User: I have a nanobody and its target, the GHMP kinase C-terminal domain-containing protein from Xanthomonas arboricola pv. pruni.
Target: MQSMTIEQLRAANVAGGVAGVTLKGSGGAFLVQIATRSGAQAVLAKARSVEPRRFGNPASAFNVLRDIEGRQGFV
Starting nanobody: QVQLQESGGGLVQPGGSLRLSCAASGSISSISALGWYRQAPGKQREPVAISLSSSIRAYAEPVKGRFTISRDNAQNKVYLQMNSLKPEDTAVYYCWLRPRGASDGSWGQGTQVTVSS

Here is the predicted structure of the unmutated complex.
Amino acid sequence: MQSMTIEQLRAANVAGGVAGVTLKGSGGAFLVQIATRSGAQAVLAKARSVEPRRFGNPASAFNVLRDIEGRQGFV
Amino acid sequence: QVQLQESGGGLVQPGGSLRLSCAASGSISSISALGWYRQAPGKQREPVAISLSSSIRAYAEPVKGRFTISRDNAQNKVYLQMNSLKPEDTAVYYCWLRPRGASDGSWGQGTQVTVSS
Repeated sequence: MQSMTIEQLRAANVAGGVAGVTLKGSGGAFLVQIATRSGAQAVLAKARSVEPRRFGNPASAFNVLRDIEGRQGFV
Repeated sequence: QVQLQESGGGLVQPGGSLRLSCAASGSISSISALGWYRQAPGKQREPVAISLSSSIRAYAEPVKGRFTISRDNAQNKVYLQMNSLKPEDTAVYYCWLRPRGASDGSWGQGTQVTVSS
């Protein structure tokens, strides 16, 4: 399974390459899994890392996904 | 502050469908993030679905393929279509919205969904 940083996810979203996102719960934590249009699967990683980013709070996971919209969500 | 009111909950048999609505007192065209969460008795509130203005939809794994989040900006409403309901979907469902530029979001009061034969 591949990993993506938030910057890579943002770039993939701008390019139209994100097919879907799944919030996966695991032992009181959450992972963000990304499906690309090419069919690949990736997990959201910590900045400058390949280690999966784990969230203990649903709102924290939501806030990170909001960041892929940042200023790019301007319409 | 945006004020939120959920509706559409109720008792339904396994395999059934429900559509939850969330009415917002402010314009949701200025909202940067929105979503649905749920909390079963004795459990932590967990994410169900989120929708972003960039067309990204994120779903929790247990509901992927069965639930669909949507919004109607003209009516200031957010929806959660729930199909193929299972007993483990039983929970209080909350909508959540964050206005553009805000550091925090707002929660609704919740609507009970009970899936039981």
How does the starting design sit?

Model: Mostly through CDR2. Numbering runs sequentially along each chain, not by an antibody scheme. In the model, binder I50 rests against target F62 and L65, L52 against L65, R66 and I68, and I56 against N13 and I68. Binder Y59 and E61 pair backbone to backbone with the target strand around V21 and L23, S54 hydrogen-bonds to E69, and A33 in CDR1 touches R66. Structures and outcomes here are all computed: they reflect how good an interface is predicted to look, and no experiment stands behind them. The starting design is the first reference.

User: Trial 1 combines L34->D in CDR1 with Y59->A in CDR2. What happens?

Model: The pair is predicted to be harmful, so the reference stays. Y59 pairs through its backbone with target V21 and L23, while L34 has no steady target contact. The variant has no dependable modelled placement, so its contacts can't be compared. One inference is that a charged D34 disturbs a greasy spot within the binder, but the trial doesn't separate the two mutations.

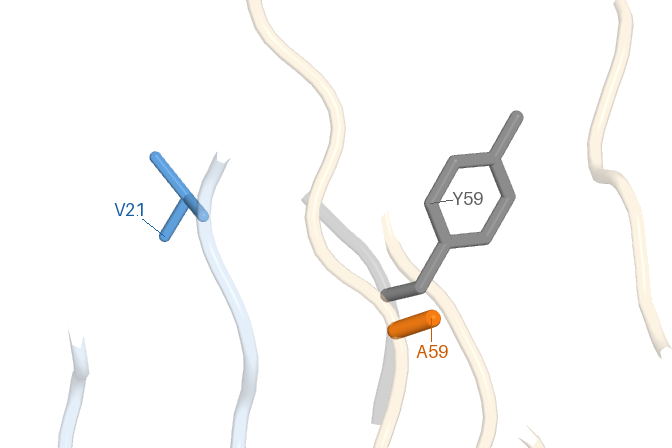
Y59->A near target V21, with the old side chain gray, the new one orange and the target blue. The close-ups each come from a single predicted structure, whose polar contacts are dashed; some don't hold up in repeat predictions, and the text doesn't count them.

User: Trial 2 is a single mutation, I56->Y, in CDR2. Does the ring suit that spot?

Model: It is predicted to diminish binding, and the reference is unchanged. I56 lies against target N13 and I68; with Y56 the model no longer settles on a trustworthy pose. Tyrosine adds both size and a polar hydroxyl. The hydroxyl may be what a largely nonpolar site tolerates poorly, though that is only an inference.

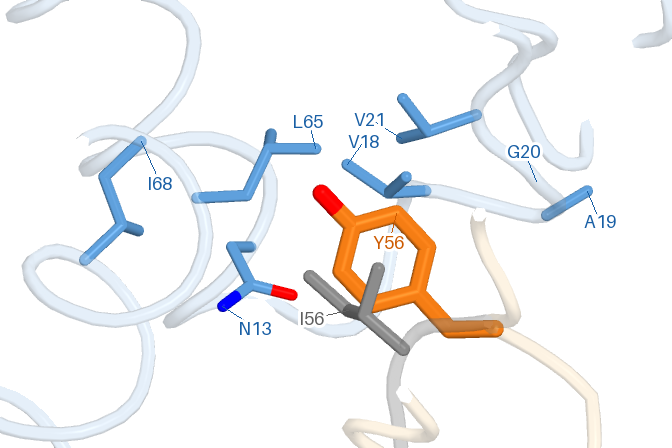
I56->Y, with target residues including N13, V21, L65 and I68.

User: Trial 3 pairs G35->V in CDR1 with S53->A in CDR2. How does it fare?

Model: Together they are predicted to be harmful, and neither is kept. G35 makes no steady contact with the target, and S53 only grazes E69, so the lost contacts explain little. Added bulk at G35 might disturb the binder itself, but the variant's pose is too uncertain to show it.

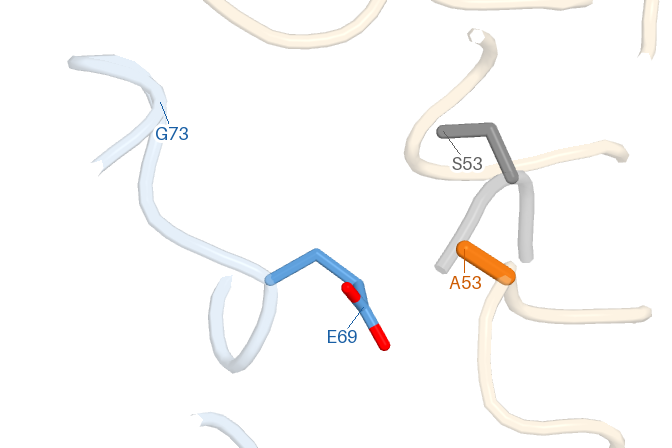
S53->A, with target E69 and G73.

User: Trial 4 has A33->F in CDR1 and I56->N in CDR2. Is that a good exchange?

Model: No, binding is predicted to diminish, and the reference holds. Before the change, A33 sits against target R66 and I56 against N13 and I68. Afterwards no reliable arrangement emerges. Polar N56 probably suits the nonpolar part of this site less well than isoleucine, but F33 arrives at the same time and could share the blame.

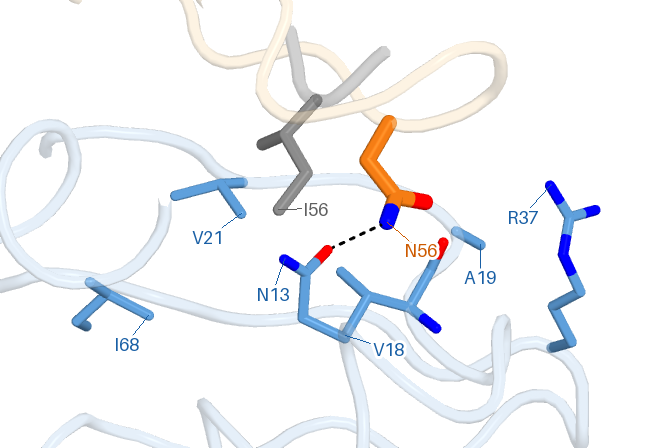
I56->N, with target residues including N13, V21 and I68.

User: Trial 5 brings L52->H in CDR2 and R100->E in CDR3. What do the predictions say?

Model: This combination is predicted to be harmful, so both mutations are dropped. L52 covers target L65, R66 and I68, whereas R100 has no steady contact in this reference. The variant can't be placed with confidence. Histidine is more polar than leucine and may cover L65 and I68 less well; the charge reversal at 100 can't be ruled out as a cause.

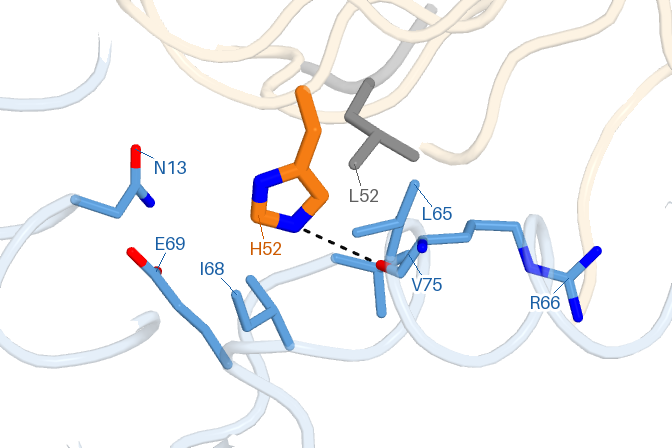
L52->H, with target residues including L65, R66, I68 and E69.

User: Trial 6 tries I50->P and Y59->K, both in CDR2. Are they tolerated?

Model: They are predicted to diminish binding, leaving the reference as it was. I50 contacts target F62 and L65, and Y59 contributes its backbone pairing with V21 and L23. Neither can be traced reliably in the variant. Proline's rigidity may upset the local backbone, but K59 changes too, so the cause stays open.

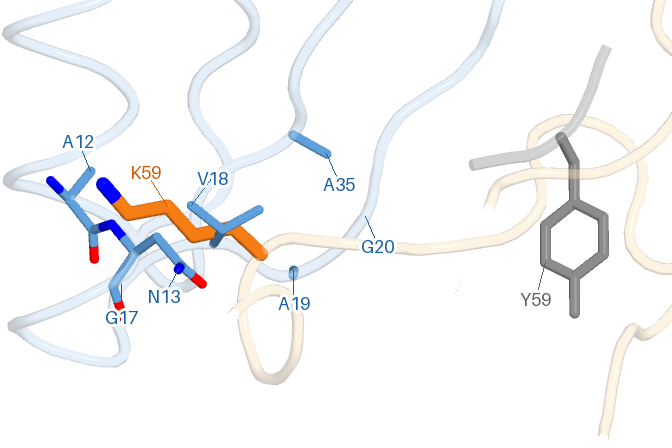
Y59->K laid onto the earlier design's pose, with target residues including N13, V18 and A19.

User: Trial 7 swaps L52->V and I56->L, again in CDR2. Do such conservative changes matter?

Model: They are predicted to boost binding, and both are carried into the new reference. V52 keeps target L65 and R66 but gives up I68. L56 moves from N13 and I68 to V21. Both side chains stay nonpolar, as the surroundings seem to favor, yet the contact list is no richer and doesn't explain the gain.

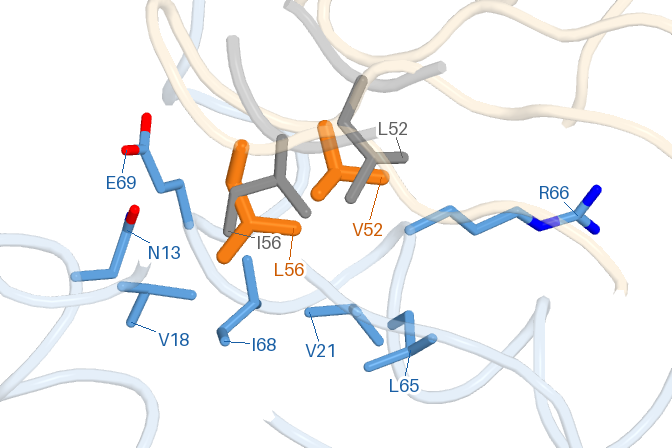
I56->L and L52->V, with target residues including N13, V21, L65 and R66.

User: Trial 8 sets L56->I against that reference, together with R100->Y in CDR3. What follows?

Model: Binding is predicted to diminish, so L56 and R100 remain. I56 touches target N13 instead of V21. In this reference R100 lies against Q72 and its side chain hydrogen-bonds to the Q72 backbone; Y100 makes only slight contact there. Losing arginine's polar, charged end may matter, but the change at 56 is mixed in.

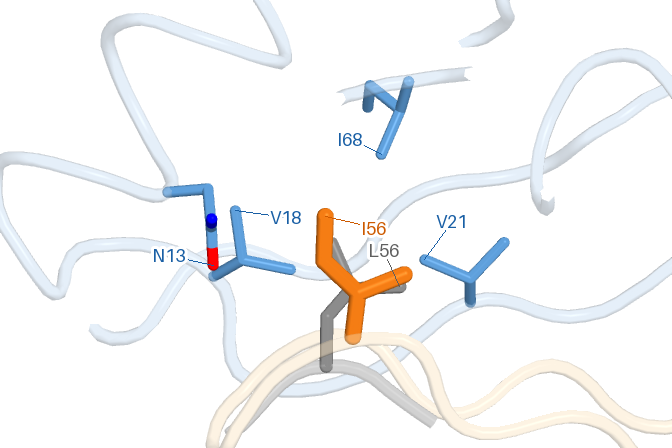
L56->I, with target N13, V18, V21 and I68.

User: Trial 9 is Y59->F alone, removing one hydroxyl. Does it matter?

Model: It is predicted to be harmless, with no real change either way, and the reference keeps Y59. The backbone pairing with target V21 and L23 is the same before and after. The inference is simple: the hydroxyl is not needed here.

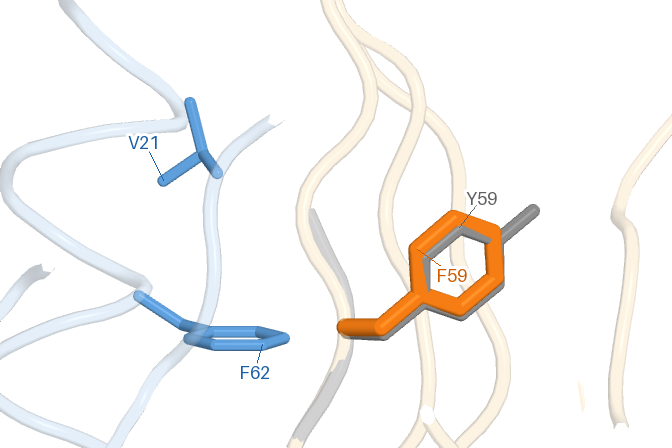
Y59->F, with target V21 and F62.

User: Trial 10 joins L56->I with G101->I in CDR3. How does that come out?

Model: As a pair they are predicted to be harmful, and the reference stands. I56 touches target N13 as well as V21, but G101 loses its backbone-to-backbone bond with R71. Elsewhere, R57 gains a backbone bond with V21 while E61 lets go of T22. Isoleucine's bulk may get in the way where glycine had none, although the trial doesn't isolate it.

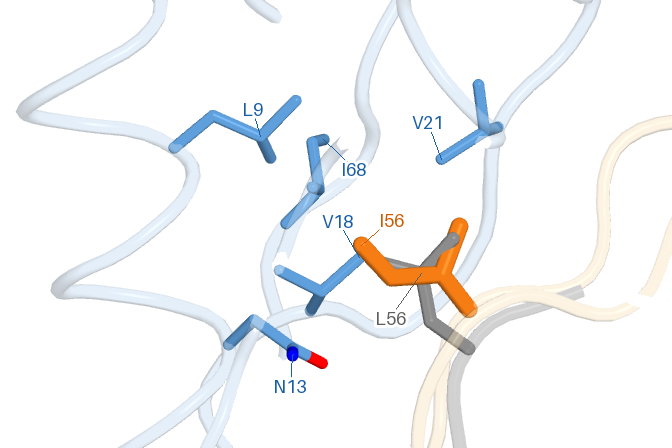
L56->I, with target residues including L9, N13, V21 and I68.

User: Trial 11 changes only I50->L in CDR2. The two side chains are the same size, so is there any effect?

Model: Yes, it is predicted to boost binding, and L50 joins the reference. I50 meets target F62 and L65; L50 meets both and R66 too. R57 also gains a backbone bond with V21, while V52 loses L65. Leucine's different branching may let it cover more of this surface, and here the mutation stands alone.

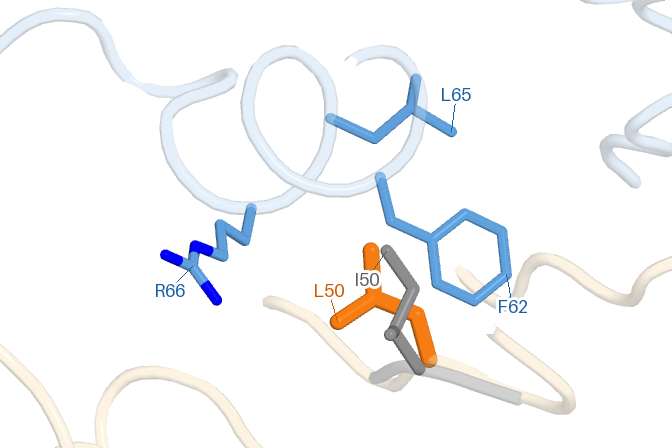
I50->L, with target F62, L65 and R66.

User: Trial 12 is S54->H, also in CDR2. Does a larger, more polar ring help?

Model: It is predicted to be harmless, but no better, so S54 stays. Neither side chain has a steady target contact in this comparison, which fits the flat result.

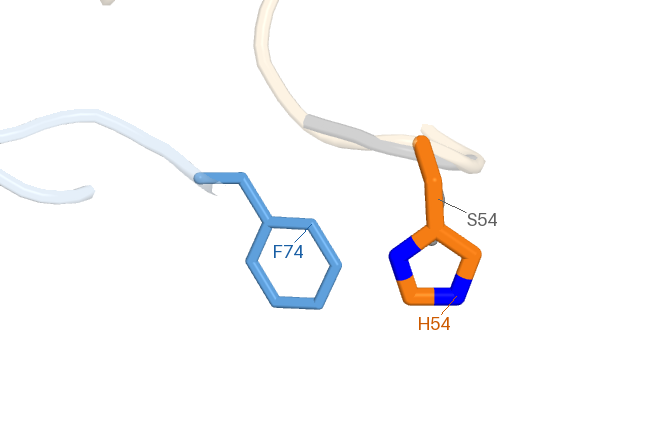
S54->H, with target F74.

User: Trial 13 pairs S53->Y with Y59->F. What changes?

Model: The pair is predicted to be helpful, and both enter the reference. S53 only brushes target E69, whereas Y53 lies against F74, plausibly a favorable meeting of aromatic rings. F59 keeps the backbone pairing with V21 and L23, and the backbone of S103 gains a hydrogen bond to R71. Since Y59->F was neutral alone on an earlier reference, Y53 is the likelier contributor, not a proven one.

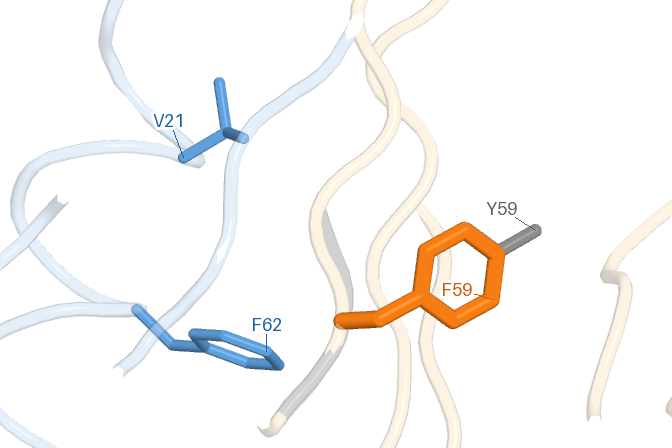
Y59->F, with target V21 and F62.

User: Trial 14 returns to position 56 with L56->H, on its own. What is the result?

Model: It is predicted to be strongly harmful, and L56 is retained. The leucine rests on target N13 and V21; the histidine variant gives no pose worth trusting. With nothing else changed, the loss belongs to this mutation, probably because histidine is too polar for the spot.

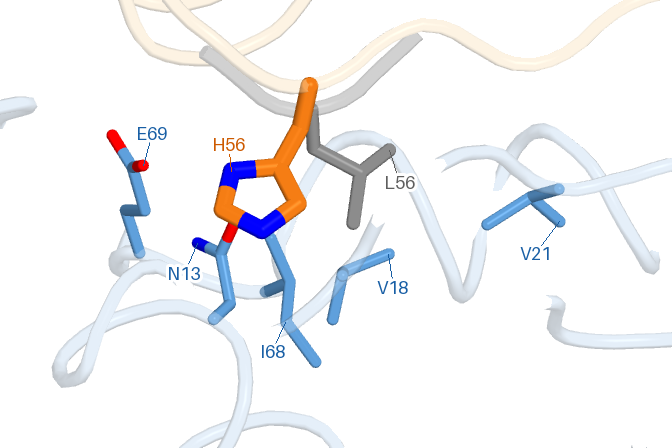
L56->H laid onto the earlier design's pose, with target residues including N13, V21 and I68.

User: Trial 15 has R57->V and F59->Y. Both positions bond through their backbones, so do the side chains matter?

Model: The combination is predicted to diminish binding, and R57 and F59 stay. Both positions keep their backbone bonds: 57 with target V21, 59 with V21 and L23. The losses lie elsewhere, where Y37 leaves F62 and the S54 backbone loses its bond to E69. The contacts at the mutated positions don't explain the result, and neither mutation can be singled out.

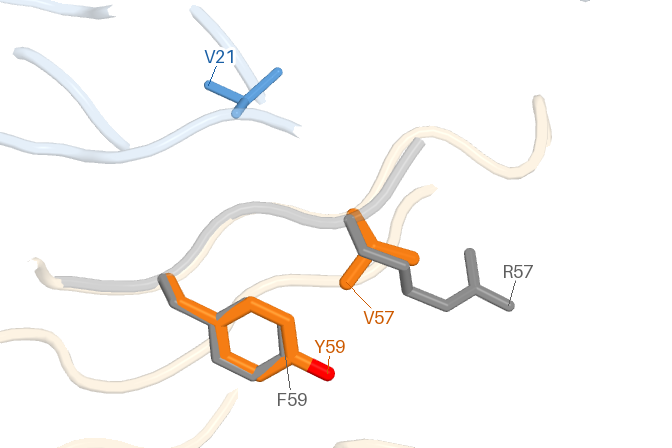
F59->Y and R57->V, with target V21.

User: Trial 16 combines L50->I with R100->E. How does the reference respond?

Model: The change is predicted to be harmful by a wide margin, so both are rejected. I50 keeps target F62 and R66 but loses L65, and E100 loses the Q72 contact that R100 had. Y37 and A58 also leave F62, while L56 trades V21 for I68. Glutamate is shorter than arginine and oppositely charged, so it may be a poor stand-in, but both positions may contribute.

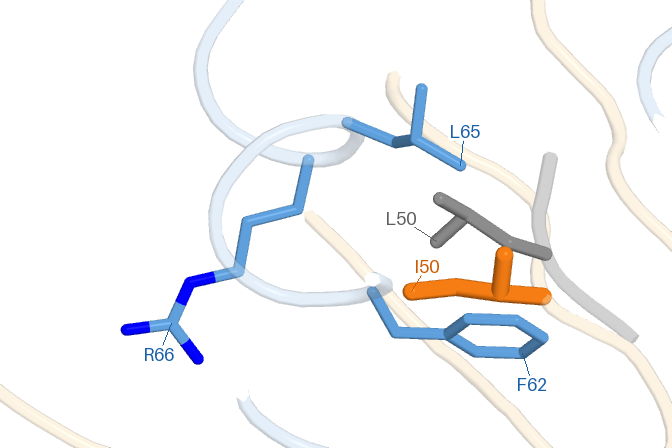
L50->I, with target F62, L65 and R66.

User: Trial 17 sets Y53->S, restoring the starting residue, alongside L56->F. Which way does it go?

Model: Binding is predicted to improve, and both are carried forward. S53 gives up target F74 for a hydrogen bond to E69, while S54 loses its own bonds to E69. F56 reaches L9, N13, V18, V21, L65 and I68, where L56 touched only N13 and V21. A large, purely nonpolar ring plausibly fills this greasy pocket better, though the change at 53 came with it.

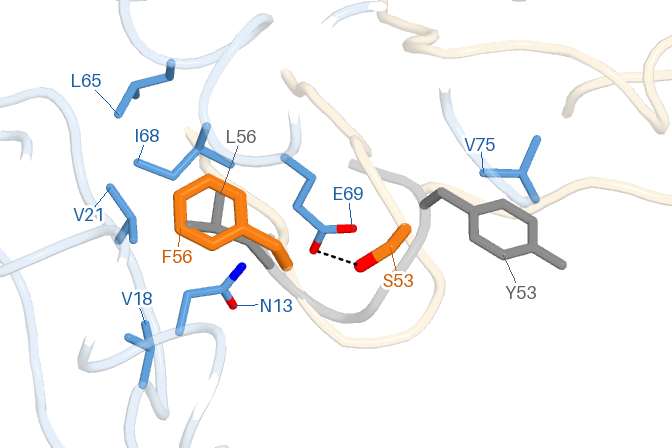
L56->F and Y53->S, with target residues including N13, V21, L65, I68 and E69.

User: Trial 18 tries F56->I with A58->L. Can bulk at 58 stand in for the ring at 56?

Model: Apparently not: the pair is predicted to be strongly harmful, and the reference remains. I56 keeps target N13, V21 and I68 but loses L9, V18 and L65. L58 holds V21 and F62 and adds L65. Y37 loses F62, V52 loses E69, and S53 bonds to N13 instead of E69. The smaller side chain at 56 may leave the pocket underfilled, but L58 could also be at fault.

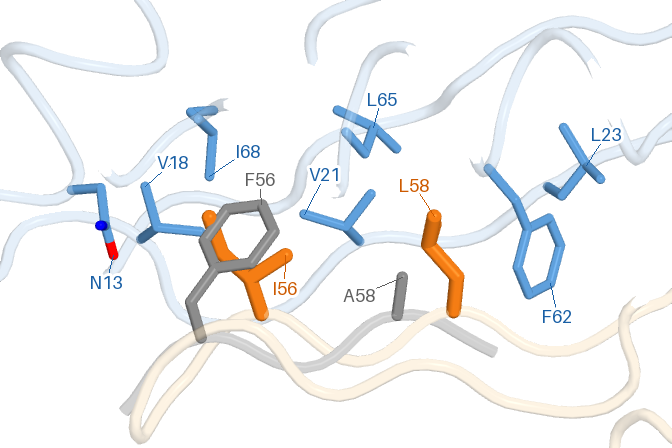
F56->I and A58->L, with target residues including N13, V21, F62, L65 and I68.

User: Which design is best overall, and what does it look like?

Model: The reference set in trial 17 is the best. It differs from the start by I50->L, L52->V, I56->F and Y59->F, and is predicted to bind far better than the starting design.
Final nanobody: QVQLQESGGGLVQPGGSLRLSCAASGSISSISALGWYRQAPGKQREPVALSVSSSFRAFAEPVKGRFTISRDNAQNKVYLQMNSLKPEDTAVYYCWLRPRGASDGSWGQGTQVTVSS

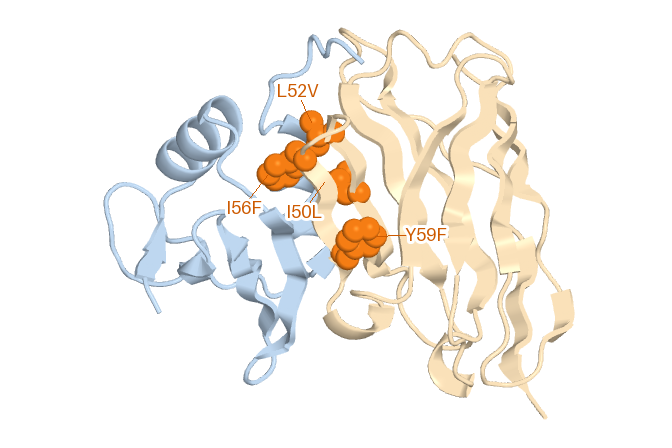
The whole final complex, target pale blue and binder pale orange, with side chains that differ from the start as orange spheres.

User: So what does this target want from a binder?

Model: The predictions favor a greasy CDR2 set against target F62, L65, I68 and V21. Position 56 matters most clearly: it wants a nonpolar side chain, and phenylalanine makes the broadest contact. Histidine is strongly harmful there by itself, tyrosine is harmful too, and asparagine fails in company. Position 50 favors leucine over isoleucine, as the single change shows. Valine serves well at 52, though it arrived with another mutation.

Position 59 works mainly through its backbone pairing with target V21 and L23, so phenylalanine and tyrosine look interchangeable; alanine and lysine appear only in failed pairs. Serine and tyrosine are both workable at 53, and 54 seems tolerant, at least of histidine.

In CDR3, keeping R100 near target Q72 looks wise, since tyrosine and glutamate both appear in losing pairs, and G101 is best left small. R98, never varied, is modelled in a salt bridge with D67, a sensible one to preserve. Above all, avoid polar groups at 56, and be wary of adding bulk at 58, where the evidence is a single mixed trial.